Interviewer: The target is a MarR-family DNA-binding transcriptional regulator from an unclassified Ruminococcus.

Target sequence: MITENYLSCLCKSYYDLKYSLFKVIEHMCKEEGLTVLQTMMLFLIRSEGSLSVGDLSNYFNITHSNASTLCKKLERDGLLCRTRSKKDERSVLISVTDHGCEMIDRMLERGKGFAAALDDVPQNKLDAIVQTIDEATEMLKKMSSD

Starting minibinder: NRRERIETVIRLLRKLHDILSRAVRAIRRATDDDDDVANAIIRSDRLDQRIILFIIAILESVLPDLDN

Backbone model:
């Protein structure tokens, strides 16, 4: 009974944390008309230089059809373009356009604002959060050990 | 200082990422490849990892600005 109360509280805290992490990215991208997933796709493609639809499908663990649909919307908006692979001219790679890079830079600037919010958080409080996560992890490992 | 705070948050996020990696491995060992519920949980955990890595990248992009 006590264990079930702790597990319920931990599950709620985990989902609250997950929601909060999602909201950080949503804040960066909402005014640009992009979803969180589209935003992460743009950043990943720019970071890698170019990727295939299959690479995106595998990275984000979504269907090839879903990845293709998301890419087509971003391409229509002028944020992505298609290129042919030099190693295999029948392969199609996707890369970020100059317009897409400008949008990524605007979103990145908004994201840097989250770092400034950390100025109000005492270092010892951050250290305590890290320590608490470590302790909770060890407690759960002991509960699951055979 | 702000650098220390950012580095601590990055360390926290990497710990969360590692916890999710361990969870995914544990679920895969305990279930069959066609277990729809397990696969949905793994997919959700993998998405959380991608969100974490993205936020780490944002925070890391701030660190060079602090040197100037």
């Amino acid at each position: 009974m006590i264990t079930e109360n702790y597990l319920s509280c931990l599950c709620k805290s985990y989902y609250d944390l997950k929601y909060s992490l999602f909201k950080v990215i949503e804040h960066m991208c909402k005014e640009e008309g992009l979803t969180v997933l589209q935003t992460m796709m743009l950043f990943l493609i720019r970071s890698e230089g170019s990727l295939s639809v299959g690479d995106l499908s595998n990275y984000f663990n979504i269907t090839h059809s879903n990845a293709s649909t998301l890419c087509k919307k971003l391409e229509r908006d002028g944020l992505l373009c298609r290129t042919r692979s030099k190693k295999d001219e029948r392969s199609v790679l996707i890369s970020v356009t100059d317009h897409g890079c400008e949008m990524i830079d605007r979103m990145l600037e908004r994201g840097k604002g989250f770092a400034a919010a950390l100025d109000d958080v005492p270092q010892n409080k951050l250290d305590a959060i890290v320590q608490t996560i470590d302790e909770a992890t060890e407690m759960l490992k002991k509960m699951s050990s055979d | 200082n702000r650098r220390e705070r950012i580095e601590t948050v990055i360390r926290l996020l990497r710990k969360l990422h590692d916890i999710l990696s361990r969870a995914v491995r544990a679920i895969r060992r305990a279930t069959d490849d066609d277990d729809d519920v397990a696969n949905a949980i793994i997919r959700s955990d993998r998405l959380d990892q991608r969100i974490i890595l993205f936020i780490i990248a944002i925070l890391e992009s701030v660190l060079p600005d602090l040197d100037n």

Designer: All structures and mutational effects here come from computation, not from experimental measurement.

Interviewer: What does R5→L/L20→F do, in the binder's first helix?

Designer: It causes a very large predicted loss, leaving no reliable bound structure. In the starting design, R5 hydrogen-bonds to the backbone of target L118 and V121, which a leucine side chain cannot do, while L20 only grazes target Y14. Either mutation could be responsible, and the starting design remains our template.

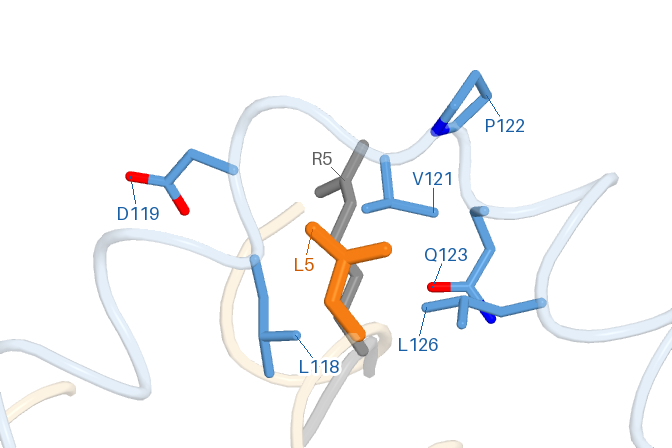
R5→L near target L118, V121, Q123 and L126, with the old side chain gray, the new one orange and target residues blue. Each close-up shows one of several predicted models, with close polar atoms joined by dashes; the text goes by what most predictions agree on, which may be fewer bonds.

Interviewer: And L12→G, in the same helix?

Designer: Predicted binding is improved. Leucine lies against target I129, V130 and I133, whereas glycine only brushes the last two, and binder L16 now reaches I133. Glycine usually destabilizes helices and buries little surface, but removing bulk here may let the helix settle better against the target. This mutant becomes the template.

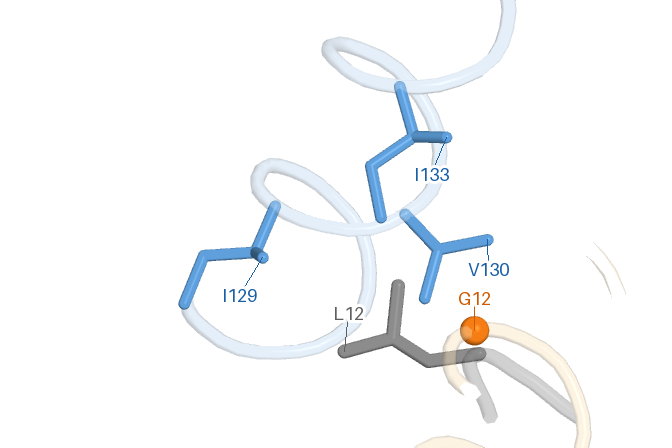
L12→G with target I129, V130 and I133.

Interviewer: What about R2→K, at the start of that helix?

Designer: It is predicted to be neutral. Lysine keeps the salt bridge to target D119, while the contact with target A116 goes, as does that between binder R5 and target L118. Either positive side chain seems to serve, and the template keeps R2.

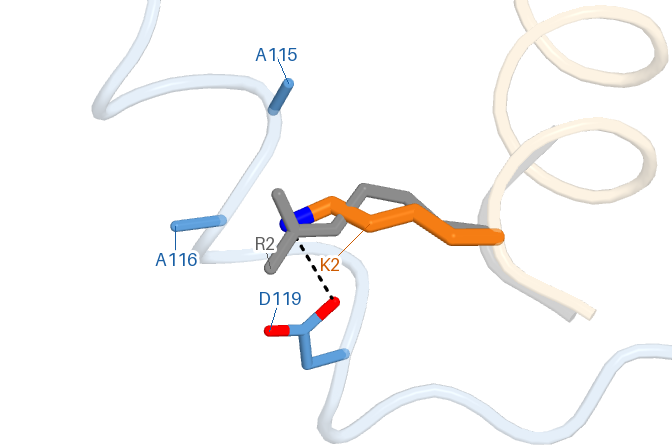
R2→K with target A115, A116 and D119.

Interviewer: How does I51→V fare, in the second helix?

Designer: Predicted binding is unchanged. Valine is a methyl group smaller but touches the same hydrophobic target residues, L21, I25 and M40, which probably explains the tolerance. Elsewhere, binder R5 loses its backbone hydrogen bond to target Q123. I51 stays.

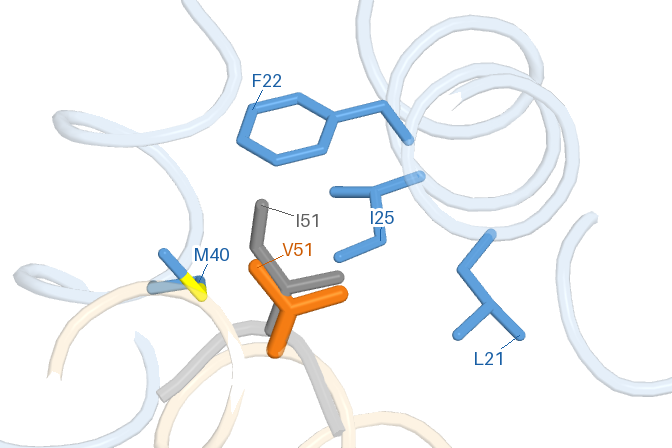
I51→V with target L21, I25 and M40.

Interviewer: And D48→E, one turn earlier?

Designer: There is no appreciable predicted gain or loss. Aspartate forms a salt bridge with target K18, and the longer glutamate touches that lysine without forming one. Binder I55 also loses contact with target V24. The bridge apparently is not essential, though the template retains D48.

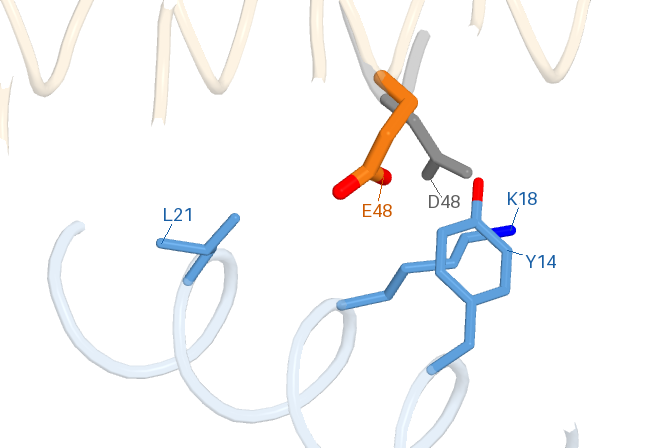
D48→E with target Y14, K18 and L21.

Interviewer: What happens with R5→K/R22→Y, both in the first helix?

Designer: Predicted affinity stays about level. Like arginine, lysine donates hydrogen bonds to the backbone of target L118 and V121, and it adds one to D119. Tyrosine removes a positive charge close to target K141 and hydrogen-bonds to target S144. Both look chemically reasonable, but their separate effects are unknown, and neither is carried forward.

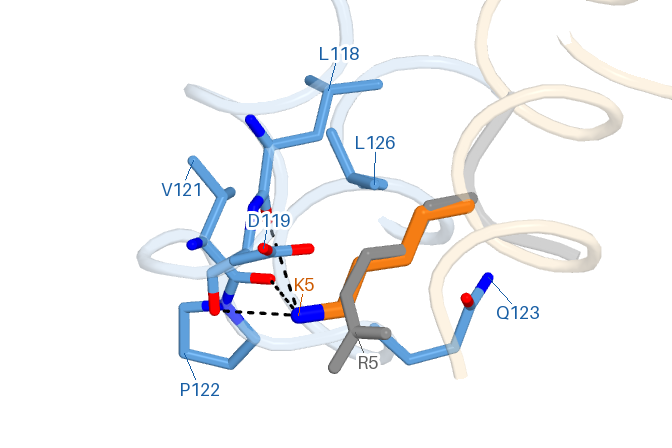
R5→K with target L118, D119, V121, Q123 and L126.

Interviewer: What of K15→M, midway along that helix?

Designer: The mutation is predicted to be neutral. Methionine gives up the salt bridge to target D134, still lies against V130 and D134, and adds I133. Binder R22 also comes against target K141. Extra hydrophobic contact may offset the lost charge pair. We keep K15.

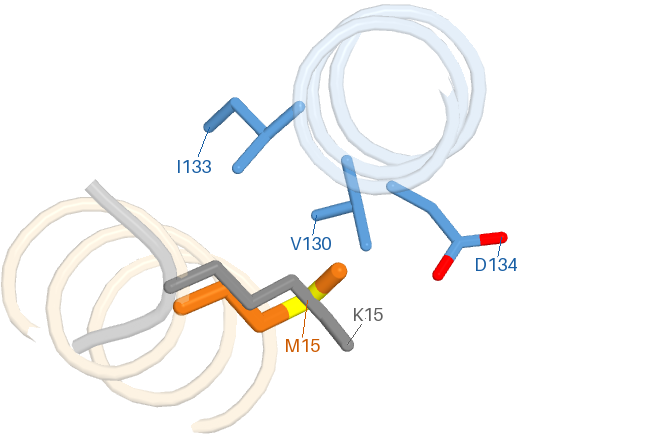
K15→M with target V130, I133 and D134.

Interviewer: And S61→F, late in the second helix?

Designer: Predicted affinity decreases. Serine scarcely reaches target L108 and K112. Phenylalanine does rest against L108, but binder I51 loses target L21 and I25, and binder L59 loses target A115. The ring may push the helix away from its hydrophobic seat, so S61 remains.

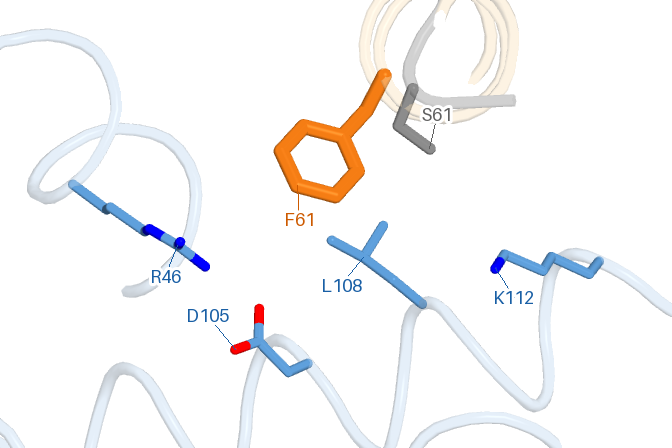
S61→F with target D105, L108 and K112.

Interviewer: What does L20→F do by itself, in the first helix?

Designer: It is predicted to be deleterious. The ring makes fuller contact with target Y14 than leucine does, so the contacts do not explain the loss. The drop is smaller than for R5→L/L20→F, suggesting that R5→L contributed there, although the templates differ at position 12. L20 stays.

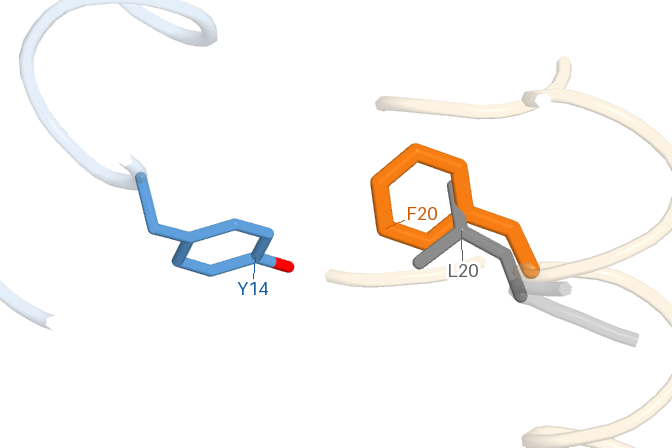
L20→F with target Y14.

Interviewer: How about R50→Q, in the middle of the second helix?

Designer: That gives a predicted gain. Arginine contacts target Y59 and F60 and hydrogen-bonds to the Y59 backbone. Glutamine keeps both contacts and a hydrogen bond to Y59, and adds target M40 and L44. A shorter, uncharged side chain may suit these hydrophobic surroundings better.

Binder R28 also gains a hydrogen bond to the backbone of target N58, and binder N39 and I42 engage target N61. At the other end, binder R2 and R5 lose target A116 and L118, respectively. Q50 joins G12 in the template.

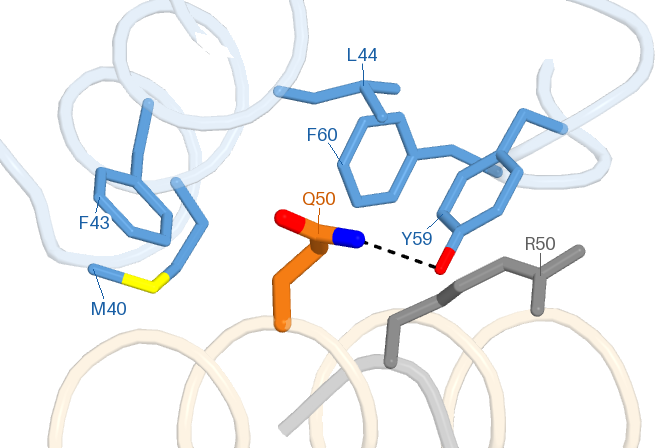
R50→Q with target M40, L44, Y59 and F60.

Interviewer: And I55→L, further along the same helix?

Designer: Predicted binding is essentially unchanged. Isoleucine only skims target L21 and V24 in this template. Leucine meets target F114, but binder I58 loses that same residue and binder V62 loses target A115. Contacts seem to be redistributed without net benefit, and I55 is retained.

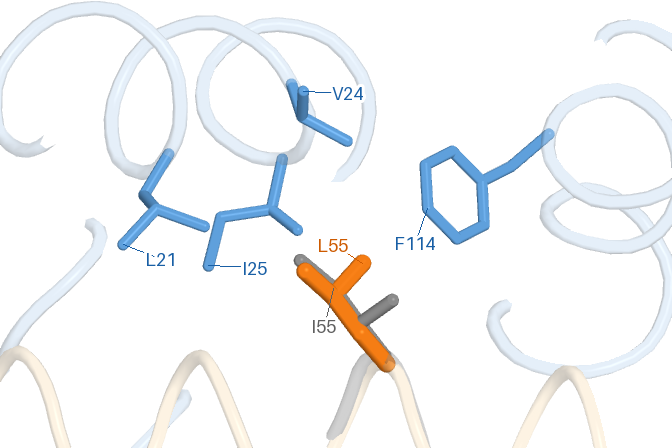
I55→L with target L21, V24 and F114.

Interviewer: What about its neighbor, with F54→Y?

Designer: Predicted binding is reduced. Phenylalanine sits among target I25, M40, F43, M107 and L108. Tyrosine trades M40 for M28 and hydrogen-bonds to the M107 backbone, while binder R5 regains its bond to the backbone of target L118. Burying a hydroxyl in this nonpolar pocket probably costs more than those bonds repay. F54 stays.

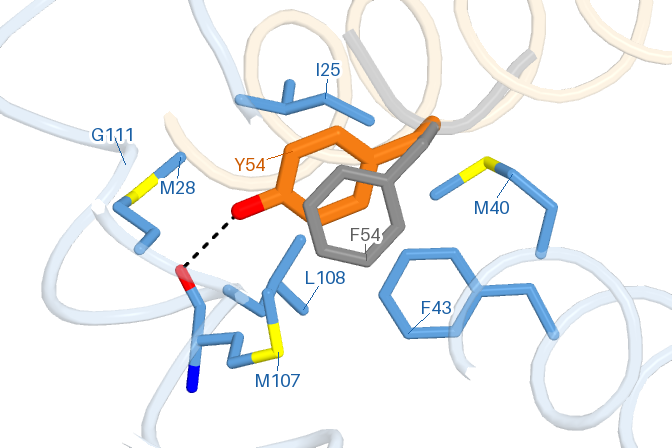
F54→Y with target I25, M28, M40, F43, M107 and L108.

Interviewer: What comes of R43→Y/Q50→V, both in the second helix?

Designer: Predicted affinity increases. Tyrosine keeps arginine's contacts with target F60 and I62, gives up a hydrogen bond to the N61 backbone and reaches L37. Valine retains target M40, Y59 and F60, but loses L44 and the hydrogen bond to Y59. Greater hydrophobicity plausibly suits this patch, though neither mutation can be credited separately. Both enter the template.

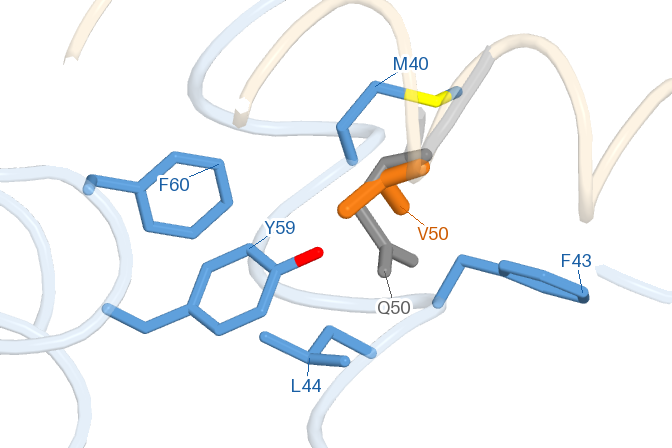
Q50→V with target M40, Y59 and F60.

Interviewer: And R2→H/R46→Y, with one mutation in each helix?

Designer: The pair is predicted to be strongly deleterious. Histidine replaces the salt bridge to target D119 with a hydrogen bond. Y46 still touches target Y59 and F60 and adds N61, but lacks arginine's hydrogen bond to the Y59 backbone.

Nearby, binder Y43 loses target L37 and F60, and binder N39 loses its bond to target N61, although binder I19 gains target T137. The second tyrosine may crowd this patch, but the blame cannot be divided. Both arginines remain.

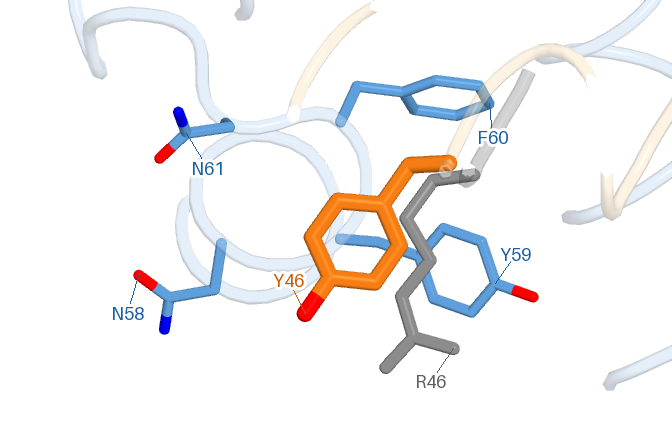
R46→Y with target N58, Y59, F60 and N61.

Interviewer: What does I58→H do, toward the end of the second helix?

Designer: The result is a predicted loss. Isoleucine nestles against target L108, G111 and F114. Histidine still contacts the last two and hydrogen-bonds to the backbone of L108 and G111, while binder V62 loses target K112. A polar ring may fit this spot less well than a branched aliphatic side chain. We keep I58.

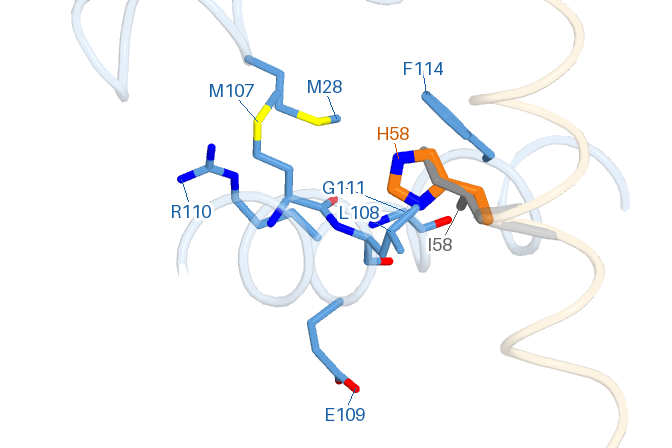
I58→H with target L108, G111 and F114.

Interviewer: And R11→H, back in the first helix?

Designer: Predicted affinity hardly moves. Arginine only grazes target D127, and histidine only grazes target V130, so the position appears peripheral. Small shifts elsewhere go both ways: binder I19 gains target T137, for example, while binder I58 loses target F114. R11 stays.

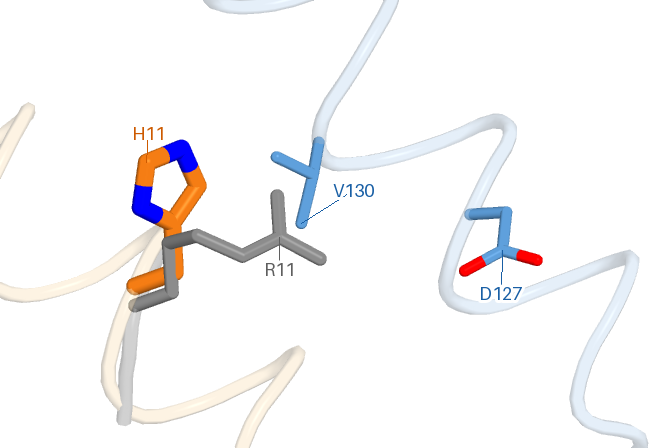
R11→H with target D127 and V130.

Interviewer: How does I58→W fare, in the second helix?

Designer: Predicted binding is reduced. Tryptophan keeps target L108, G111 and F114 and hydrogen-bonds to the G111 backbone. Binder I19 gains target T137, but binder V62 loses target A115. Both histidine and tryptophan cost V62 a contact, suggesting that rings are awkward here despite their hydrogen bonds. I58 is retained.

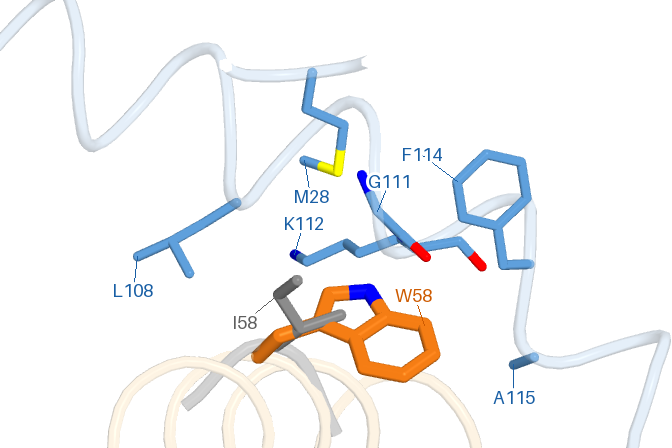
I58→W with target L108, G111, F114 and A115.

Interviewer: Which design is best overall?

Designer: The template carrying L12→G/R43→Y/R50→V, with position 50 reached by way of glutamine. Its modelled interface is confident, and its predicted binding is greatly improved over the start.

Final sequence: NRRERIETVIRGLRKLHDILSRAVRAIRRATDDDDDVANAIIYSDRLDQVIILFIIAILESVLPDLDN

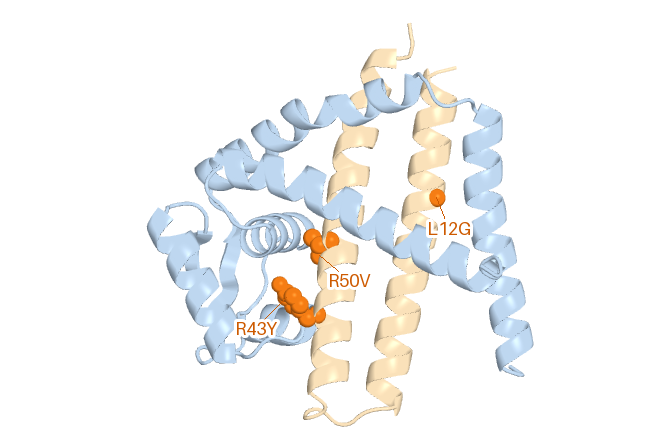
The final complex, with the target pale blue, the binder pale orange and side chains that differ from the start as orange spheres.

Interviewer: What does this target want from a binder?

Designer: The predictions favor a hydrophobic second helix with modestly sized side chains at its center. Binder F54 occupies the pocket around target I25, M40, F43, M107 and L108, flanked by isoleucine or valine at 51 and isoleucine at 58. Near target Y59 and F60, they favor an uncharged residue at binder position 50, best so far as valine paired with Y43, alongside R46 bonding to the target backbone.

On the first helix, they favor glycine over leucine at 12, facing target V130 and I133. Arginine or lysine appears suitable at 2, opposite target D119, and at 5, where it donates hydrogen bonds to the target backbone. Binder positions 11, 15, 48 and 55 tolerate the substitutions tried.

The predictions argue against a hydroxyl on the ring at binder position 54, histidine or tryptophan at 58, phenylalanine at 20 or 61, and the pairs R5→L/L20→F and R2→H/R46→Y. An added contact or hydrogen bond often accompanies a predicted loss here, so the fit of the whole helix seems to matter more than any one new interaction.